Scientist: The target is a PaaI family thioesterase from Cellvibrionales: MMNPESFNKDDQDNLPGLLGIKVLEVGKSRLVAKLDVTRKHMAINGYLHAGSVISLADSSAGYGCMANLPEDATGFTTIEIKSNLLGTVTKGTVRCVASCIHSGRTTQIWECEVISEDSKKMLAKFSCTQLILYR

The starting nanobody, numbered sequentially along its chain, is: QVQLVESGGGLVQAGGSLRLSCAASGSITSLNIYGWYRQAPGKQRELVAAITSDDSTKYADSVKGRFTISRDNAKNTVYLQMNSLKPGDTAVYYCNLRLFRGSLVDRYWGQGTQVTVSS

This is the structural model for those sequences.
């Protein structure tokens, strides 16, 4: 199984690292990540920017797909993202649980639930389709 | 660019031991899988052992209990300790590395090192 800290180290100089996204758990067909909210995650209205939430979910689903790639795959690319933003926070820790709901030879579908750790409220539901690459 | 260099092969009598090394150079991501494969004359290349970034291991049934894969992350080096060698272990042994670079997977092979086990 892939080590959570390897994901964090490899992306520390990229967008996930810029946003402070940290992988906590890597399981079979499941991945858990978090971010700790700072002012740089906020929109001007003082609430968590939708892009911060979407970035956490997209990264989590992508990491999940990386850990669940067929052995002969050369990679994947995201071809669809949809997110419903259902709540917000002004501080604290936000958790994302990514789950693989379909894993075929050429596509994987991942869903994410984004939840405030403190209030337990759902902040977003997210879905994406990964096209699996070969050659 | 990544390069893999195997070493440690040679001629050994049945029952003996050898330790193979594979040094990786270049830009190595932390998410990776090292593997040892072997190919005997007239046969297809087969997986011998693999080790993931969390040190989880996988072995071919034919080598379980006799071979041990390990790694040294500081040196970007993977090892294959081969004990209780048999003539059937005679093959060219190849180091393989899969690197996960975000959504892409790069694969590298070494040139191979010959292991010959005499009866």
């Amino acid at each position: 199984m892939m080590n959570p800290e390897s994901f964090n180290k490899d992306d520390q100089d990229n967008l996930p690292g810029l946003l402070g996204i940290k992988v906590l758990e890597v399981g079979k067909s499941r991945l858990v990540a978090k971010l700790d909210v700072t002012r740089k995650h906020m929109a001007i209205n003082g609430y968590l920017h939708a892009g911060s939430v979407i970035s956490l979910a997209d990264s989590s689903a992508g990491y999940g797909c990386m850990a669940n790639l067929p052995e002969d795959a050369t990679g994947f690319t995201t071809i669809e993202i949809k997110s419903n933003l259902l709540g917000t926070v002004t501080k604290g820790t936000v958790r994302c649980v990514a789950s693989c709901i379909h894993s075929g030879r050429t596509t994987q579908i991942w869903e994410c639930e984004v939840i405030s750790e403190d209030s337990k409220k759902m902040l977003a539901k997210f879905s994406c389709t990964q096209l699996i690459l070969y050659r | 660019q990544v390069q893999l260099v195997e070493s440690g092969g040679g001629l050994v009598q049945a029952g003996g031991s050898l330790r193979l090394s594979c040094a990786a150079s270049g830009s190595i991501t932390s998410l990776n899988i090292y593997g040892w494969y072997r190919q005997a004359p007239g046969k297809q290349r087969e997986l011998v052992a693999a080790i993931t970034s969390d040190d989880s291991t996988k072995y071919a049934d034919s080598v379980k209990g006799r071979f041990t894969i390990s790694r040294d992350n500081a040196k970007n080096t993977v090892y294959l300790q081969m004990n209780s060698l048999k003539p059937g272990d005679t093959a060219v042994y190849y180091c393989n590395l899969r690197l996960f670079r975000g959504s892409l997977v790069d694969r590298y092979w070494g040139q191979g090192t010959q292991v010959t086990v005499s009866s």

Colleague: Every structure and binding outcome here comes from computational prediction rather than measurement.

Scientist: Does the Ser56→Thr mutant, in the binder's CDR2, bind less well than the starting design?

Colleague: No, it is predicted to bind about as well. Ser56 only grazes the target's Met1, whereas threonine hydrogen-bonds to that residue's backbone. The new bond brings no evident gain, so the starting design remains the parent.

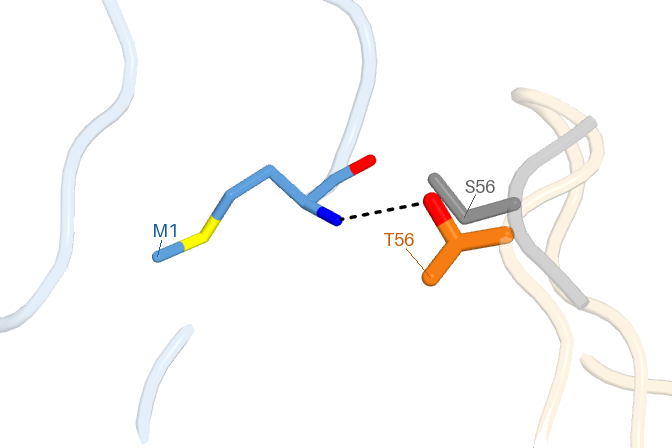
Ser56→Thr beside target Met1, with the old side chain gray, the new one orange and the target's residues blue. The close-ups each come from a single predicted structure, whose polar contacts are dashed; only those that persist from model to model count as bonds in the text.

Scientist: What is your verdict on Ser103→Asp, in CDR3?

Colleague: Unfavourable; predicted binding goes down, and the swap is dropped. Both residues rest against the target's Phe76 and pair with it backbone to backbone, but serine makes an additional hydrogen bond to that backbone. Aspartate loses it, plausibly because a carboxylate cannot donate a hydrogen bond as a hydroxyl can.

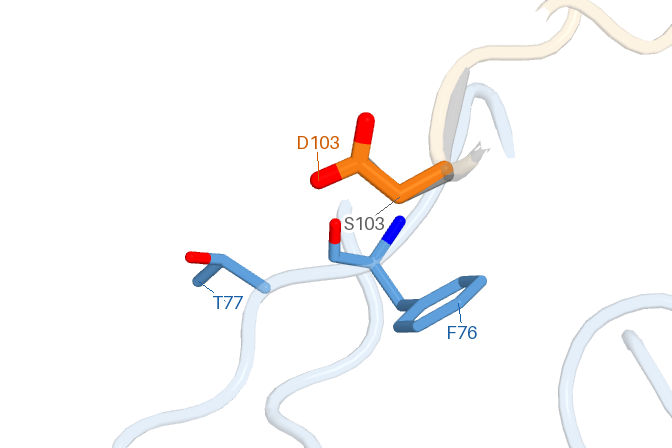
Ser103→Asp with target Phe76 and Thr77.

Scientist: Compared with the parent, does Leu31→Val in CDR1 improve binding?

Colleague: Yes, predicted binding improves greatly, and this becomes the parent. Like leucine, valine nestles against the target's Met2, Ser6 and Phe7, with a backbone hydrogen bond to Asp10. The gains appear elsewhere: binder Ser30 adds a backbone bond to target Ser6, binder Ile33 meets target Met2, and binder Tyr37 hydrogen-bonds to target Glu71. The shorter hydrophobic side chain may let the surrounding surfaces settle together.

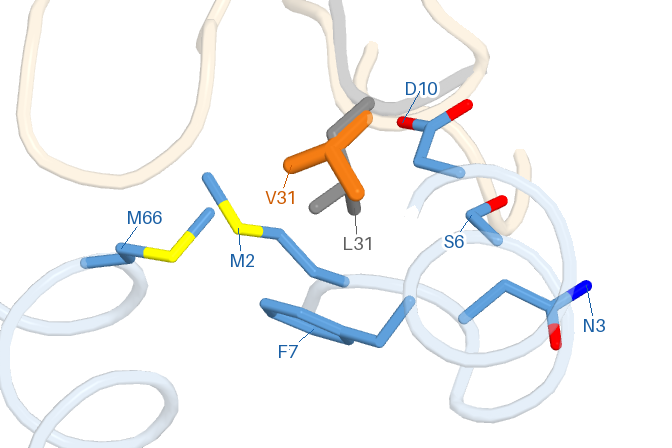
Leu31→Val among target Met2, Ser6, Phe7 and Asp10.

Scientist: Does Ser30→Met/Ser53→Asn/Phe100→Tyr/Ser103→Met bind less well than this new parent?

Colleague: Yes, far less well in the prediction. Methionine at 30 gives up serine's side-chain hydrogen bond to target Asp10 and its backbone bond to Ser6. Methionine at 103, like aspartate, loses the additional bond to target Phe76. Asparagine at 53 gains a bond to target Ser6, and tyrosine at 100 keeps the packing against target Met2 and Met66. The binder's Ile33, Tyr37 and Thr52 also lose contacts. The missing serine hydroxyls may matter, but no single swap can be blamed.

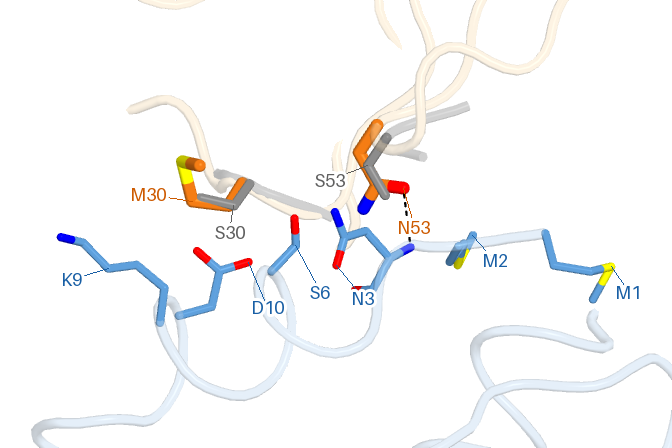
Ser30→Met and Ser53→Asn with target Met2, Asn3, Ser6, Lys9 and Asp10.

Scientist: How would you judge Arg98→Leu, in CDR3?

Colleague: Unfavourably; modelled binding falls. Arg98 only brushes the target's Glu71, but leucine makes no lasting contact at all, and binder Tyr37 loses its bond to that glutamate. A positive charge near this acidic residue probably helps even without close contact.

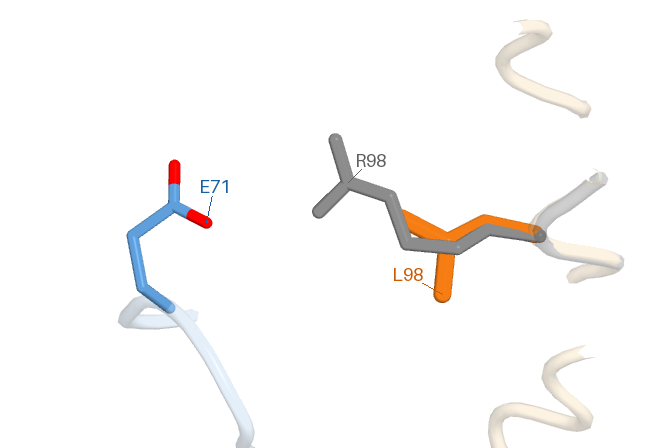
Arg98→Leu near target Glu71.

Scientist: Is Ser30→His/Asp54→Val an improvement on the parent?

Colleague: No, computed binding declines. Histidine preserves the hydrogen bonds to target Ser6 and Asp10 and adds packing against Lys9 and Asp10. In CDR2, valine still touches target Met2 and Asn3 but loses aspartate's packing and hydrogen bond with Met1, while binder Ser53 loses its bond to the backbone of target Asn3. Those polar losses could explain the decline, though the swaps are not separated.

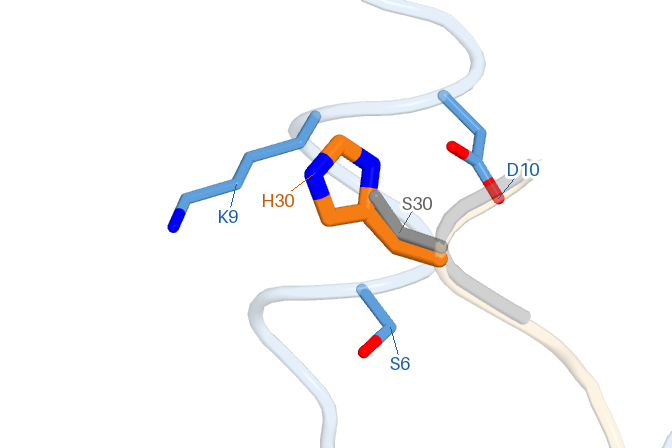
Ser30→His with target Ser6, Lys9 and Asp10.

Scientist: Does Val31→Met/Thr52→Arg/Gly102→Phe/Arg107→Tyr weaken binding?

Colleague: Yes, it is predicted to be far weaker, with no reliable placement on the target from which to read new contacts. In the parent, Val31 sits against target Met2, Ser6 and Phe7, Thr52 bonds to target Met1, Gly102 skims target Met66, and Arg107 bonds to the target backbone at Glu71 and Ala73. Enlarging the first three may crowd the interface, but the cause is unresolved.

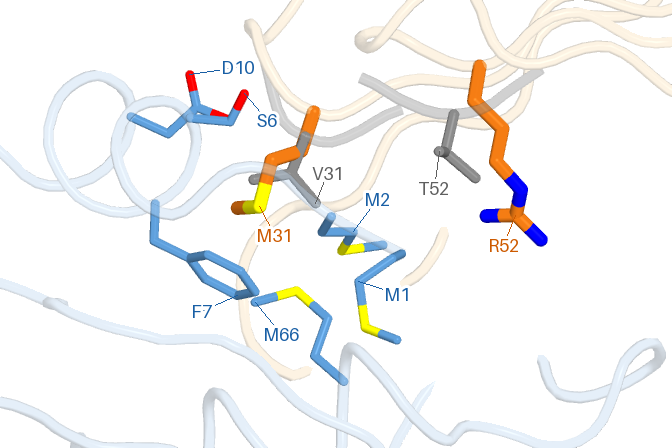
Val31→Met and Thr52→Arg with target Met1, Met2, Ser6, Phe7 and Asp10.

Scientist: What verdict would you give Ser30→Arg/Val105→Ser?

Colleague: Favourable; predicted binding goes up, and both swaps carry forward. Arginine loses the backbone bond to target Ser6, but lies along Ser6, Lys9 and Asp10 and forms a salt bridge with Asp10. In CDR3, serine keeps valine's packing and backbone pairing with target Thr74. Meanwhile, binder Arg98 gains bonds to the target backbone at Pro70 and Ala73, and binder Arg107 gains a salt bridge with target Glu71. Better charge pairing is a reasonable explanation, with credit going to the swaps jointly.

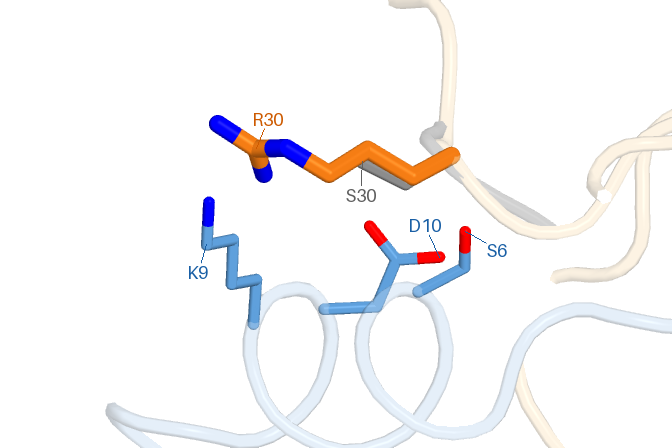
Ser30→Arg with target Ser6, Lys9 and Asp10.

Scientist: Against that parent, does Arg30→Lys/Asp54→Glu/Phe100→Tyr/Leu104→Val bind better?

Colleague: No, expected binding drops sharply, and no dependable complex emerges. The parent's Arg30 pairs with target Asp10, its Asp54 lies along the target's first three residues, its Phe100 meets target Met2, Met66 and Leu69, and its Leu104 grazes target Thr74 and Gly75. Each swap is chemically conservative, and these contacts do not reveal why the combination costs so much.

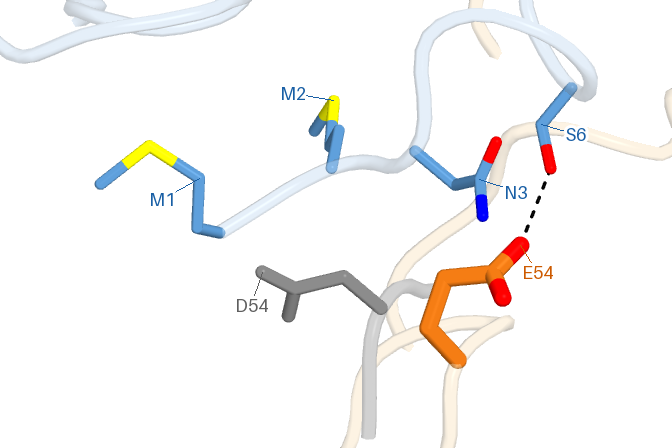
Asp54→Glu with target Met1, Met2, Asn3 and Ser6.

Scientist: Does the Ser105→Ala mutant bind less well than the parent?

Colleague: No, about as well by prediction, so the parent stays. Alanine loses serine's packing against target Thr74 but keeps the hydrogen bond between their backbones. That suggests the main chain matters more here than the hydroxyl.

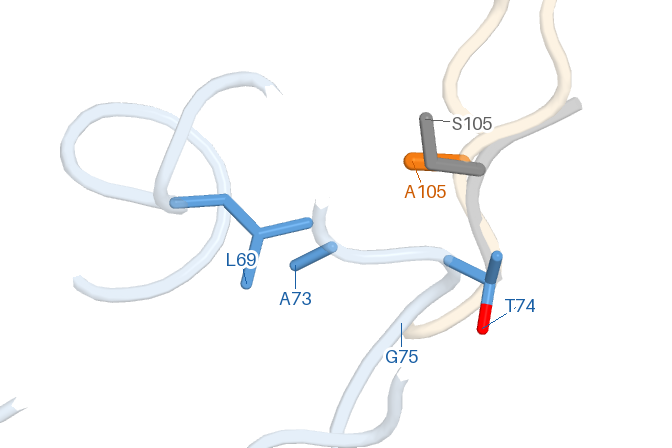
Ser105→Ala with target Leu69, Ala73, Thr74 and Gly75.

Scientist: How do you rate Val31→Lys/Ile33→Val/Leu104→Asn/Arg107→Asn?

Colleague: Very unfavourably; computed binding falls steeply, and the binder's position becomes uncertain. The parent's Val31 and Ile33 both touch target Met2, its Leu104 makes only glancing contact, and its Arg107 pairs with target Glu71. Putting a charge beside the target's hydrophobic Met2 and Phe7 while removing a salt bridge could be costly, but the individual effects are unknown.

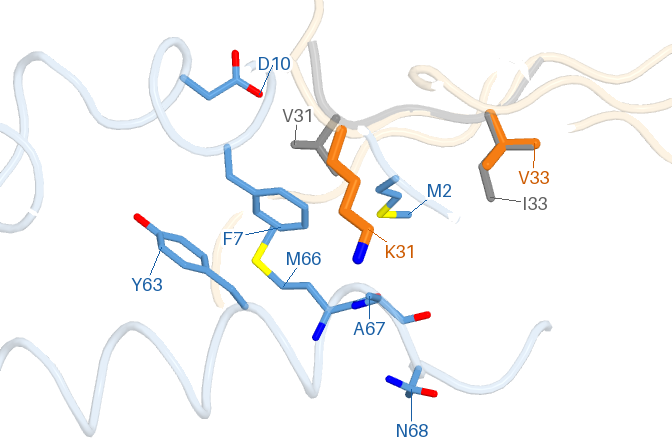
Val31→Lys and Ile33→Val, laid onto the parent's pose, near target Met2, Phe7, Asp10 and Met66.

Scientist: Does Asp55→Gly, in CDR2, improve on the parent?

Colleague: No, predicted binding is on a par, and the parent is unchanged. Neither residue keeps a consistent contact with the target. Binder Thr52 loses its hydrogen bond to the backbone of target Met1, apparently at little cost.

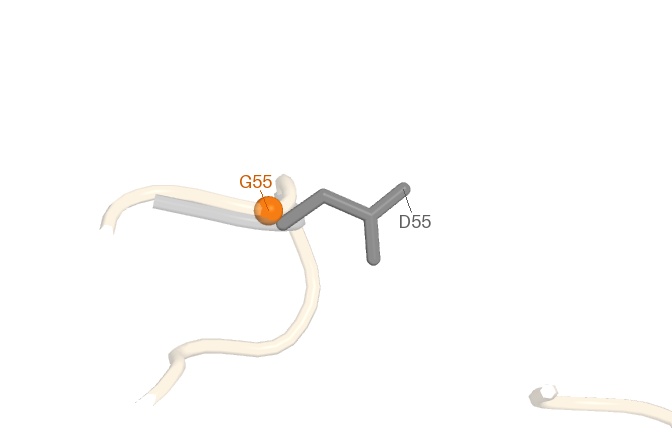
Asp55→Gly, with no target residue close enough to be drawn.

Scientist: Does Ser53→Asp/Asp54→Ser/Asp55→Gly/Ser105→Ala bind less well than the parent?

Colleague: No, it is predicted to bind better, and all four swaps enter the parent. Aspartate at 53 keeps the bond to the backbone of target Asn3, adds packing against Met2 and Asn3, and hydrogen-bonds to Ser6. Serine at 54 packs less widely than aspartate but retains the bond to target Met1. Glycine at 55 stays clear of the target, and alanine at 105 keeps its backbone pairing with target Thr74. Since those last two swaps are neutral alone, the gain probably involves 53 and 54, although the combination may matter.

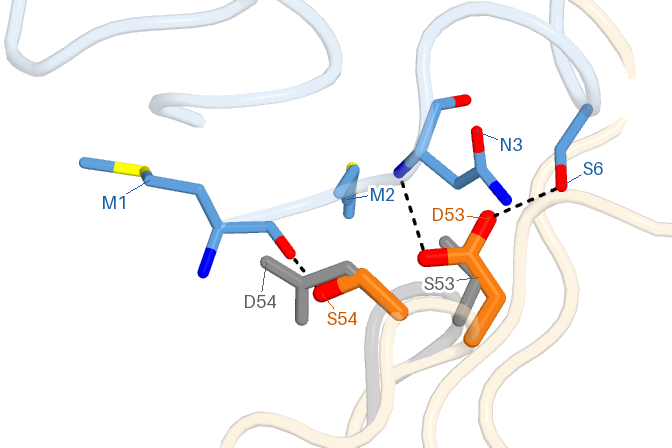
Ser53→Asp and Asp54→Ser with target Met1, Met2, Asn3 and Ser6.

Scientist: What is the verdict on Val31→His/Arg98→Lys/Ala105→Tyr/Arg107→Lys?

Colleague: Strongly unfavourable; predicted binding plunges, leaving no trustworthy arrangement to inspect. In the parent, Val31 tucks against target Met2, Ser6 and Phe7, Ala105 pairs with the backbone of target Thr74, and both arginines bond to the target loop around Glu71. Lysine keeps their charge but offers fewer hydrogen-bond donors, while histidine and tyrosine put rings where small side chains fit. Any of these could contribute.

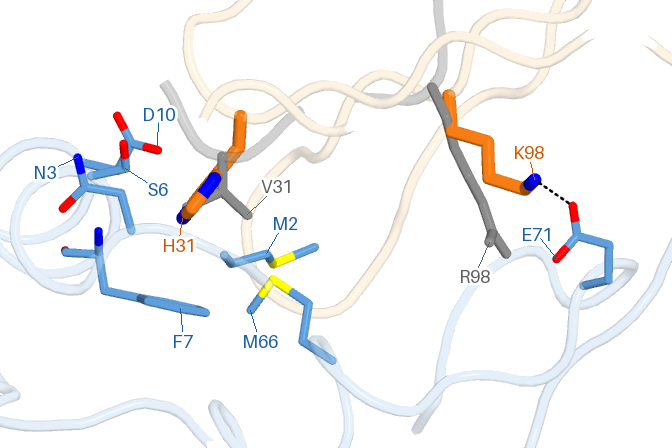
Val31→His and Arg98→Lys with target Met2, Ser6, Phe7, Asp10 and Glu71.

Scientist: Compared with the parent, does Ser54→Thr improve binding?

Colleague: No, modelled binding declines. Threonine keeps the bond to target Met1 and extends its packing from Asn3 to Met1 and Met2, while binder Phe100 gains contact with target Met66. These contacts do not explain the loss. Valine here also belongs to a poorer mutant, so branching near the backbone may be awkward.

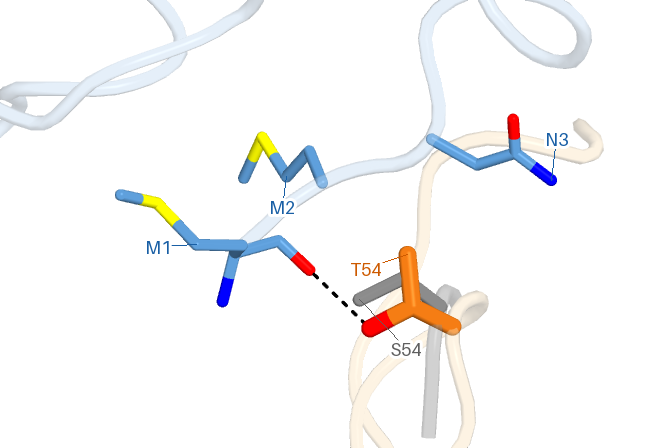
Ser54→Thr with target Met1, Met2 and Asn3.

Scientist: Does the Arg30→Val/Arg107→Ile mutant bind less well than the parent?

Colleague: Yes, it is expected to bind far less well. Valine still lies along target Ser6, Lys9 and Asp10 and keeps the backbone bond to Asp10, but cannot form the salt bridge. Isoleucine only brushes target Glu71 and Ala73, losing both the salt bridge and the hydrogen bond with Glu71. Removing the positive partners of two acidic target residues is the likely cause, though each swap's share is unknown.

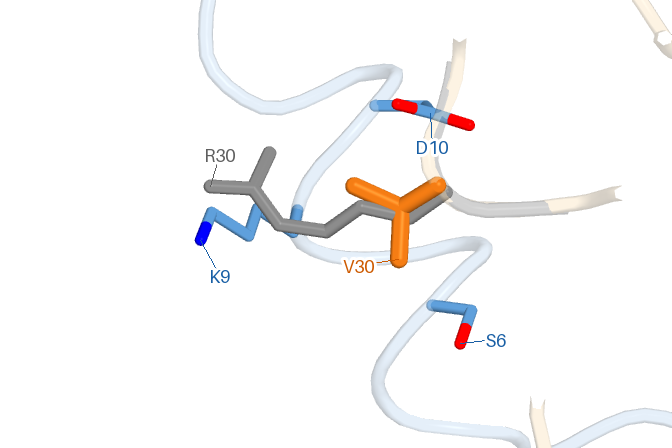
Arg30→Val with target Ser6, Lys9 and Asp10.

Scientist: What verdict would you give Arg98→Gln?

Colleague: Very unfavourable; computed binding falls far below the parent's. Arginine rests against target Glu71 and hydrogen-bonds to the backbone at Pro70, Glu71 and Ala73, whereas glutamine holds no consistent contact. Binder Arg107 picks up contacts with target Asp72 and Ala73 but loses its salt bridge with Glu71. Like leucine, glutamine probably lacks the reach and charge to hold this loop.

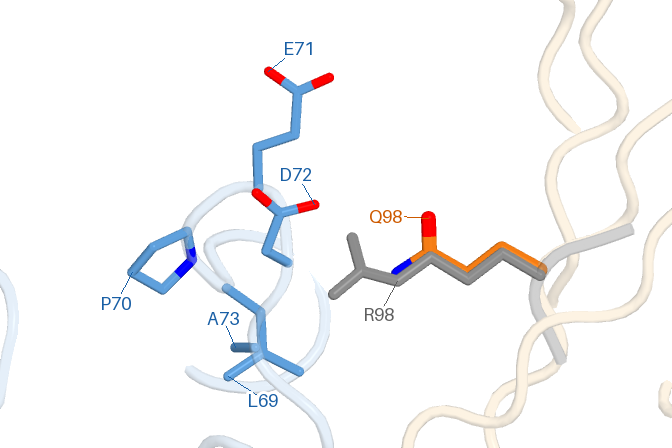
Arg98→Gln with target Pro70, Glu71, Asp72 and Ala73.

Scientist: Which design comes out best overall?

Colleague: The last parent, which carries Ser30→Arg/Leu31→Val/Ser53→Asp/Asp54→Ser/Asp55→Gly/Val105→Ala. It is predicted to bind far better than the starting design, with a confidently modelled interface. Its sequence is: QVQLVESGGGLVQAGGSLRLSCAASGSITRVNIYGWYRQAPGKQRELVAAITDSGSTKYADSVKGRFTISRDNAKNTVYLQMNSLKPGDTAVYYCNLRLFRGSLADRYWGQGTQVTVSS

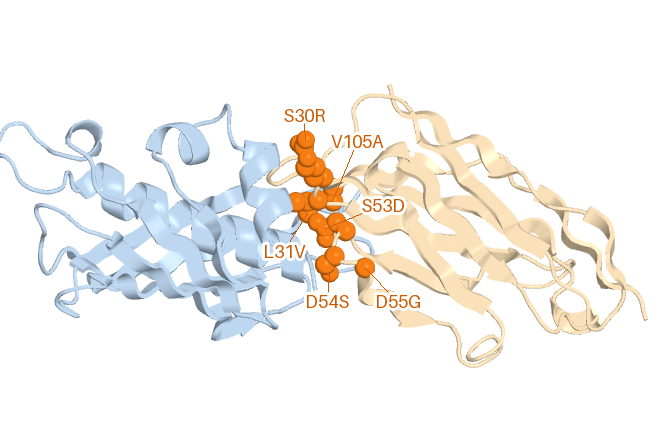
The whole final complex, with the target pale blue, the binder pale orange and the side chains that differ from the start as orange spheres.

Scientist: So what does this target want from a binder?

Colleague: The predictions favour arginines facing its acidic residues: binder Arg30 at target Asp10, and binder Arg98 and Arg107 at the loop around target Glu71. The case is clearest for Arg98, where single swaps isolate the effect. They also favour a compact hydrophobic valine at binder position 31, against target Met2 and Phe7, with binder Ile33 and Phe100 helping to cover Met2.

In CDR2, short polar side chains, notably Asp53 and Ser54, suit the backbone of the target's first residues. In CDR3, Ser103 and Ala105 pair main chain to main chain with the target strand at Phe76 and Thr74. A hydroxyl appears useful at 103, while alanine or serine serves at 105.

The predictions argue against replacing those arginines, losing the hydroxyl at 103, or putting a branched side chain at 54. Large or charged residues at 31 also look risky, although only leucine is compared with valine in isolation. An added contact alone is no assurance of better predicted binding, as threonine at 54 and 56 shows.